The target is a GAD-like domain-containing protein from an uncultured Oscillibacter species.

Target sequence: MDLFQSFQRECPAPAALCGKYASVLPPELLNVWRGYGFGTLLDGCLKIINPDEYQDLLWDTYALGDSAIPVFATAFAGLLTWEKGRYLRFVNYQSGTFEDVCAGLKFFWCDLADGVFNDRFLELAQYREAVQTLGPLDFDECFG

Starting nanobody, numbered sequentially rather than by an antibody scheme: EVQLVESGGGLVQAGGSLRLSCVASGITLKGHLNAWYRQPPGNERDWVATIVKDNIDYADSVKGRFTVSRDNAKNTLYLQMNSLEPEDTATYYCWDLQEQIWGQGTLVTVSS

The predicted pose of the binder on its target:
Amino acid sequence: MDLFQSFQRECPAPAALCGKYASVLPPELLNVWRGYGFGTLLDGCLKIINPDEYQDLLWDTYALGDSAIPVFATAFAGLLTWEKGRYLRFVNYQSGTFEDVCAGLKFFWCDLADGVFNDRFLELAQYREAVQTLGPLDFDECFG
Amino acid sequence: EVQLVESGGGLVQAGGSLRLSCVASGITLKGHLNAWYRQPPGNERDWVATIVKDNIDYADSVKGRFTVSRDNAKNTLYLQMNSLEPEDTATYYCWDLQEQIWGQGTLVTVSS
Repeated sequence: MDLFQSFQRECPAPAALCGKYASVLPPELLNVWRGYGFGTLLDGCLKIINPDEYQDLLWDTYALGDSAIPVFATAFAGLLTWEKGRYLRFVNYQSGTFEDVCAGLKFFWCDLADGVFNDRFLELAQYREAVQTLGPLDFDECFG
Repeated sequence: EVQLVESGGGLVQAGGSLRLSCVASGITLKGHLNAWYRQPPGNERDWVATIVKDNIDYADSVKGRFTVSRDNAKNTLYLQMNSLEPEDTATYYCWDLQEQIWGQGTLVTVSS
């Protein structure tokens, strides 16, 4: 599956913002920001987000979060954070838990395309049922 | 089997021009996000430019001097470099997001 064929851009990533994160985020993610911007994948199930818009929430709610950078959001009020320059973690606000997702981003995009995460942090089947019942989300919404 | 191969590097005088090519095999570049990076001697790899569909973006240091293009029929990404400066000396790499692969690099040396 070509993940980015279904990408829907909400807004471009400003050059200043890309510069702010250039030394701390993986180059692959910054290229996604530069080329695609912030927006949605998987018909809205996963969002590529501006960390500045979510950083205060993360710091207020996530005890390990002073070095964590929120880079993705899920349709069910979860965040994926880039931790210690090394790995992604899923912060699950519905259950009050977290779990490590993967080291680096090298395999993240392939695994996402292959459905590895569909019944983990994405809950893709539940997402699709919710969209059929309640309608699609705007970029700043989630199912609760 | 999937490869990106850069070519067109070489020695050029300051103020000169070069055109780099990145030929893809085993994949089709149409619709992909591609990028150019460069690695100056003894330094980290720096972003140069990104292209996807109609969206092209450049690092500030190369705006107005470098142009990215892609010829989908030839499955080839290009970097046209004009008004070259000694600071542009680097190994230049192409990148494909969808396959997450780099090319081997091509060396550009700009002499003063």

All structures and binding effects described here were computed, and none was measured.

The first trial replaced L with I at position 97, in the nanobody's CDR3, where leucine rested against the target's F4 and V32. Predicted affinity decreased, and the variant had no reliable binding pose. Isoleucine is as hydrophobic as leucine but branches closer to the backbone, so shape probably mattered at this site.

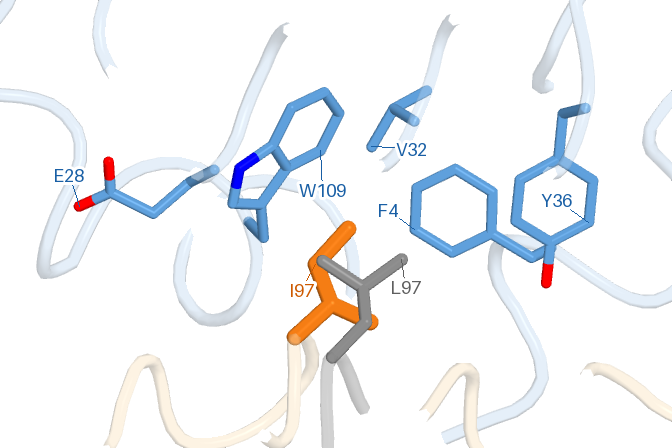
L to I at position 97 near target F4, V32 and W109, with the old side chain gray, the new one orange and target residues blue. In every panel, a dashed line is a polar contact in that particular model; a bond that most other predictions lack is treated as absent in the text.

Trial 2 took the same leucine, lying on target F4 and V32, from L to K. This was predicted to impair binding, and the starting design was kept. The complex could not be modelled with confidence, plausibly because a charged amine is costly to bury against nonpolar side chains.

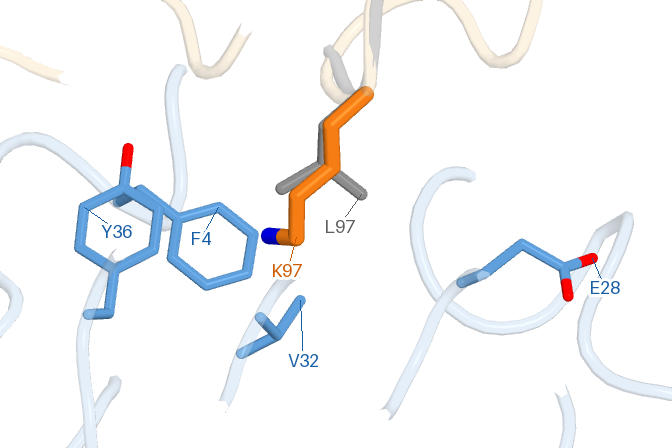
L to K at position 97, laid onto the earlier design's pose near target F4, E28, V32 and Y36.

Trial 3 changed D to Q at position 57 in CDR2, where aspartate only grazed the target's R34. Predicted affinity increased, making this the best design so far. Glutamine packed against R34, suggesting that its extra reach was worth more than a negative charge held at the edge of contact.

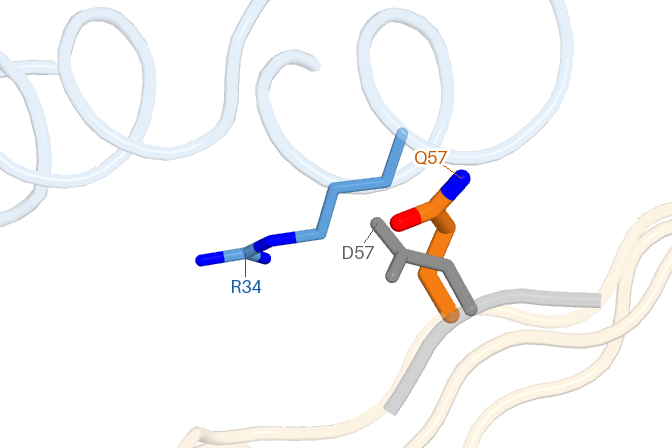
D to Q at position 57, beside target R34.

In trial 4, the replacement was L to N at position 33 in CDR1, where leucine lay across the target's N31, G35 and Y36. It was predicted to be very harmful, and no dependable pose emerged. Asparagine is similar in size but polar, and probably could not substitute for a hydrophobic cover over this helical surface.

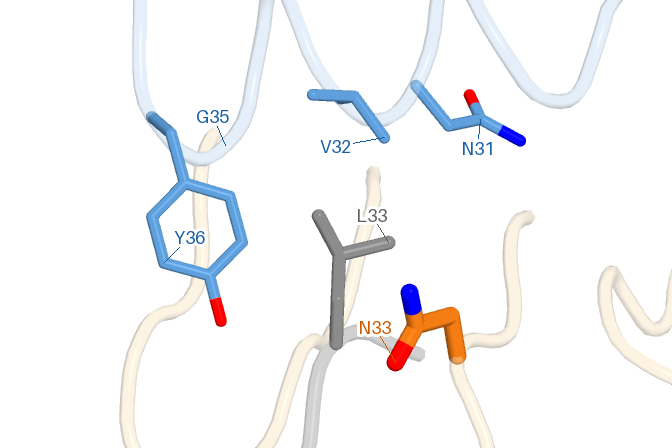
L to N at position 33, with target N31, V32, G35 and Y36.

Trial 5 changed A to V at position 35 in CDR1, whose alanine just brushed the target's N31. Predicted affinity decreased sharply, so alanine stayed. The variant's placement on the target was uncertain, leaving no contacts to explain why this design took the added bulk so poorly.

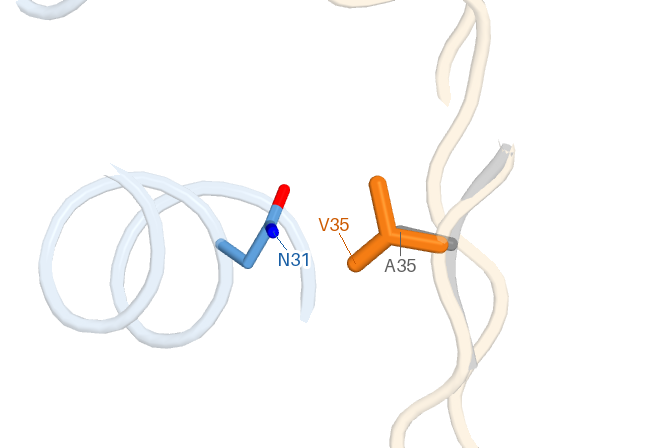
A to V at position 35, superimposed on the earlier design's pose beside target N31.

Trial 6 tried A to L at position 35, again replacing the light touch on target N31. This was predicted to impair binding severely, and it yielded no trustworthy pose. Leucine may have been too large for the space beside N31.

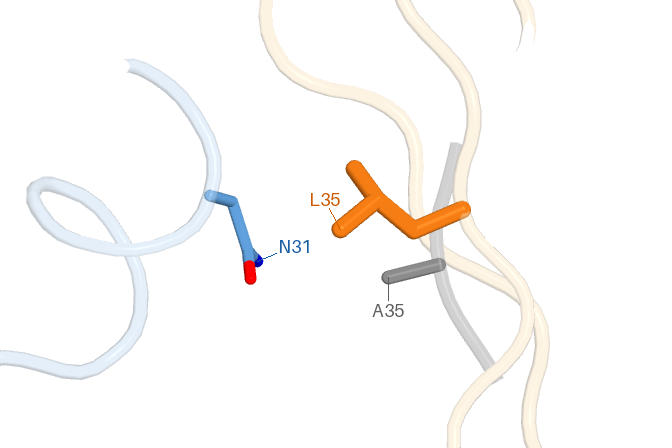
A to L at position 35, next to target N31.

Trial 7 reversed a charge in CDR2, with K to D at position 53, where lysine had no consistent contact with the target. The replacement was predicted to be helpful and was carried forward alongside Q57. Aspartate made no consistent contact either, so direct interactions do not explain the gain. An effect on loop shape or overall charge is possible.

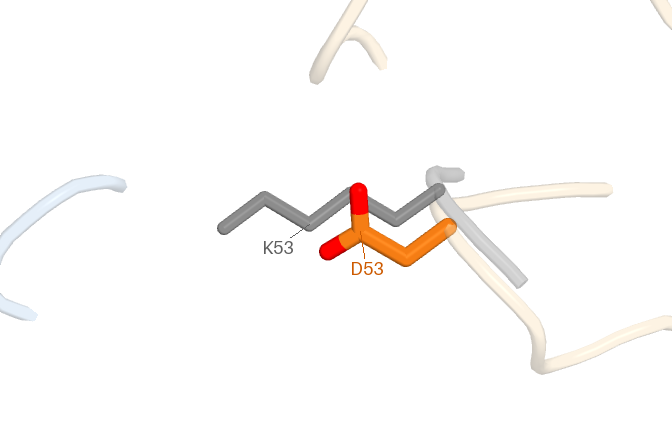
K to D at position 53, with no target residue near enough to be drawn.

Trial 8 changed L to F at position 97, where leucine still sat on the target's F4 and V32. Predicted affinity increased, and F97 joined the best design so far. Phenylalanine kept those contacts and also reached the target's W109. Its broad ring probably covered this partly aromatic patch more fully than leucine or isoleucine could, without the charge of lysine.

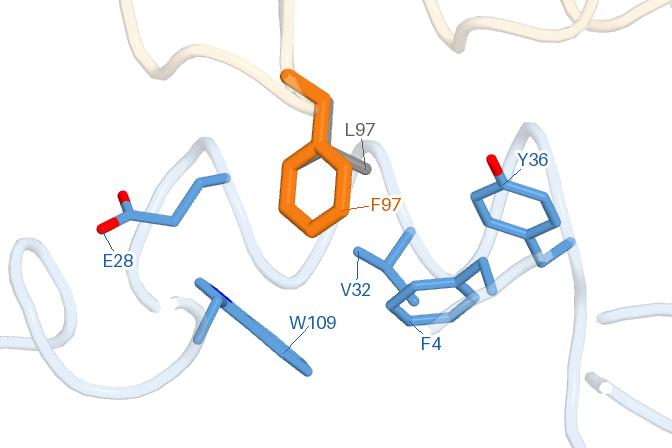
L to F at position 97, among target F4, E28, V32, Y36 and W109.

Trial 9 replaced Q with N at position 98 in CDR3. By then, this glutamine hydrogen-bonded to the target's D2 and Y36 and also packed against D2. The result was a large decrease in predicted affinity. Asparagine made only faint contact with those residues, probably because its amide sits on a shorter side chain. The binder's F97 gained packing against target E28, and its Q100 a hydrogen bond to E28, but these evidently did not compensate.

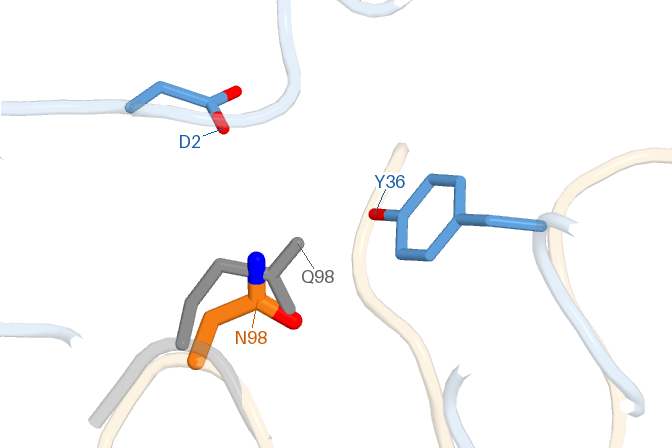
Q to N at position 98, near target D2 and Y36.

In trial 10, V became Y at position 52 in CDR2, where valine leaned on the target's G35 and Y36. The replacement was predicted to be harmless but offered no clear gain, so valine was retained. Tyrosine kept the same partners while other contacts shifted. The binder's L33 gained packing on target G35, and its Q57 hydrogen-bonded to the backbone of target A13 and packed against A15. Meanwhile, the binder's N55 lost its hydrogen bond to the backbone of target R34, so gains and losses may have cancelled.

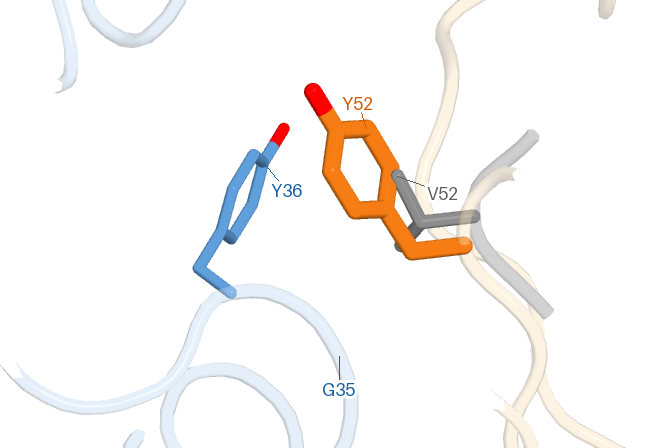
V to Y at position 52, beside target G35 and Y36.

Trial 11 changed G to H at position 31 in CDR1, where glycine scarcely met the target's Y36. Predicted affinity stayed about the same, and the replacement was not kept. Histidine only skimmed target D2 and Y36, suggesting that this position was too peripheral for a side chain to add much.

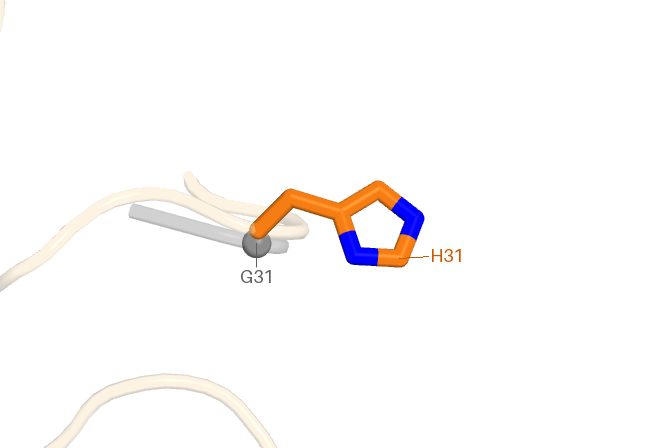
G to H at position 31, with no target residue close enough to appear.

Trial 12 made the replacement T to S at position 50 in CDR2. Threonine hydrogen-bonded to the target's N31 and packed against its R34. Binding was predicted to be greatly impaired. Serine kept the hydrogen bond but lost the packing on R34, while the binder's L33 gained contact with target V32. Threonine's methyl group probably mattered, filling space and helping to orient the hydroxyl.

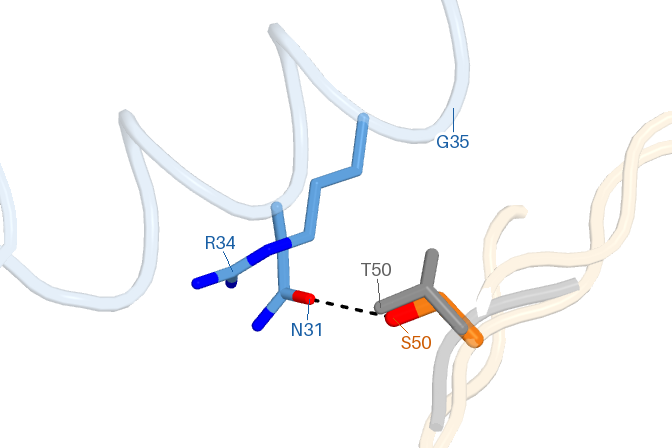
T to S at position 50, with target N31, R34 and G35.

Trial 13 changed L to K at position 33, where leucine now rested on the target's N31 and Y36. Predicted affinity fell steeply, and no convincing pose was found. Together with the asparagine result, this suggests that the site needed a nonpolar side chain.

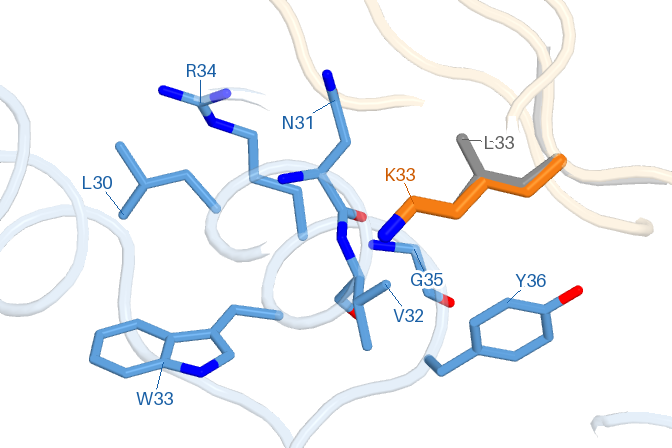
L to K at position 33, laid onto the earlier design's pose along target residues L30 to Y36.

Trial 14 returned to A to V at position 35, where alanine still only brushed target N31, in a design that had acquired D53 and F97 since trial 5. The replacement was predicted to improve binding, giving a new best design so far. Valine packed against N31, while the binder's W95 lost its contact with that residue. The same replacement had been predicted to be very harmful earlier, so its value appeared to depend on the surrounding design. D53 or F97 may have altered the fit enough to admit valine, but the trials did not separate their roles.

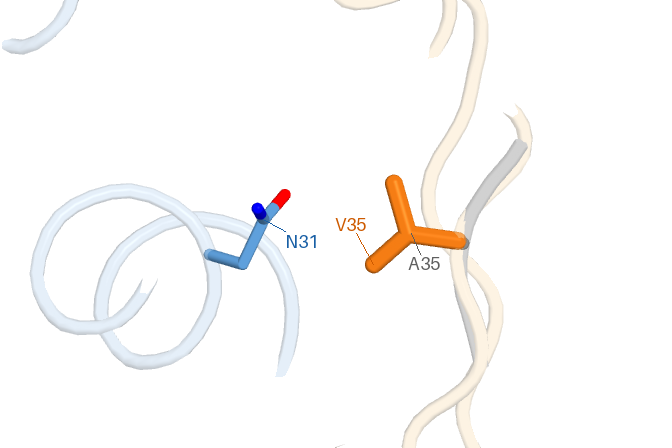
A to V at position 35, beside target N31.

Trial 15 repeated T to S at position 50, now with V35 present, and with threonine still hydrogen-bonding to target N31 and packing on R34. This was predicted to be harmful, and threonine stayed. Serine only grazed N31 and R34. The binder's W47 also lost its hydrogen bond to N31, although its W95 regained packing there. In both backgrounds, removing the methyl group seemed to loosen the local fit.

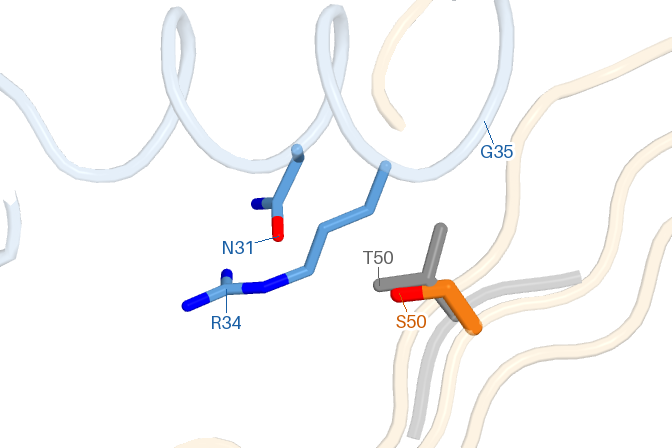
T to S at position 50, near target N31, R34 and G35.

Trial 16 replaced F with N at position 97, where the ring lay against the target's F4, V32 and W109. Predicted affinity decreased greatly, and the variant lacked a reliable pose. A small polar amide probably left this hydrophobic patch poorly covered.

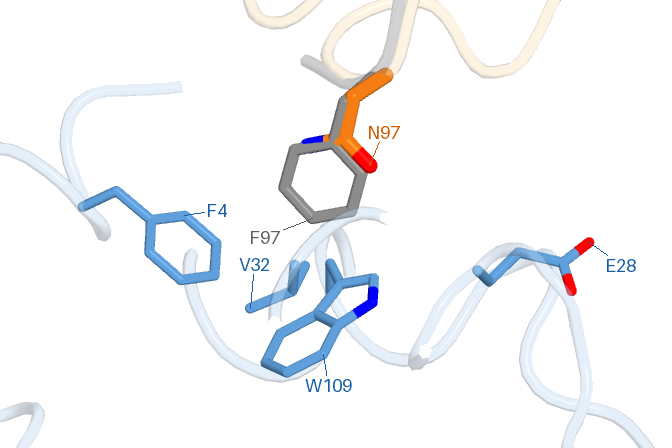
F to N at position 97, with target F4, E28, V32 and W109.

The best design overall came from trial 14 and carried A to V at position 35, K to D at 53, D to Q at 57 and L to F at 97. Its interface was modelled with confidence, and its predicted affinity was far higher than that of the starting nanobody.

Final sequence: EVQLVESGGGLVQAGGSLRLSCVASGITLKGHLNVWYRQPPGNERDWVATIVDDNIQYADSVKGRFTVSRDNAKNTLYLQMNSLEPEDTATYYCWDFQEQIWGQGTLVTVSS

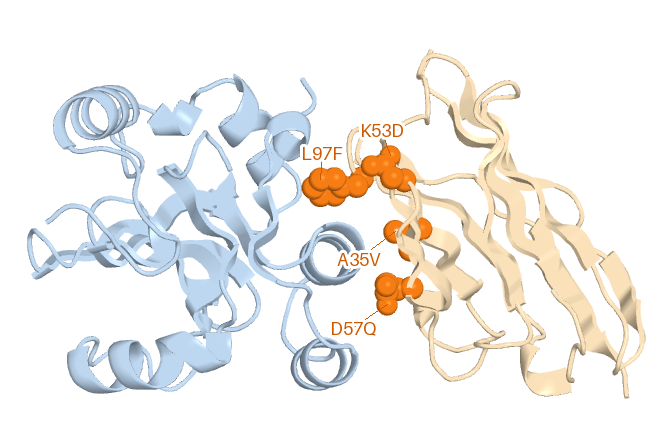
The whole final complex, with the target pale blue, the binder pale orange and side chains that differ from the start shown as orange spheres.

For this target, the predictions favored a binder fitted closely to the helical surface from E28 to Y36 and the neighboring F4 and W109. They favored an aromatic ring at binder position 97, over target F4, V32 and W109, and leucine at 33, against N31 and Y36. Threonine at 50 supplied both a hydrogen bond to target N31 and packing on R34. Glutamine suited 57 and 98, apparently for its reach to target R34 and to D2 and Y36, respectively. Valine at 35 was favored only once D53 and F97 were present, and D53 was favored without any consistent contact.

The binder's Y37 and W47 also hydrogen-bonded to target N31, its N55 bonded to the backbone of R34 and G35, and its W95 packed on E28, though none of these was varied. Binder positions 31 and 52 tolerated the larger residues tried, without predicted benefit. The predictions argued against polar or charged side chains at 33 and 97, isoleucine at 97, shortening the side chains at 50 and 98, and, in the one background tested, leucine at 35.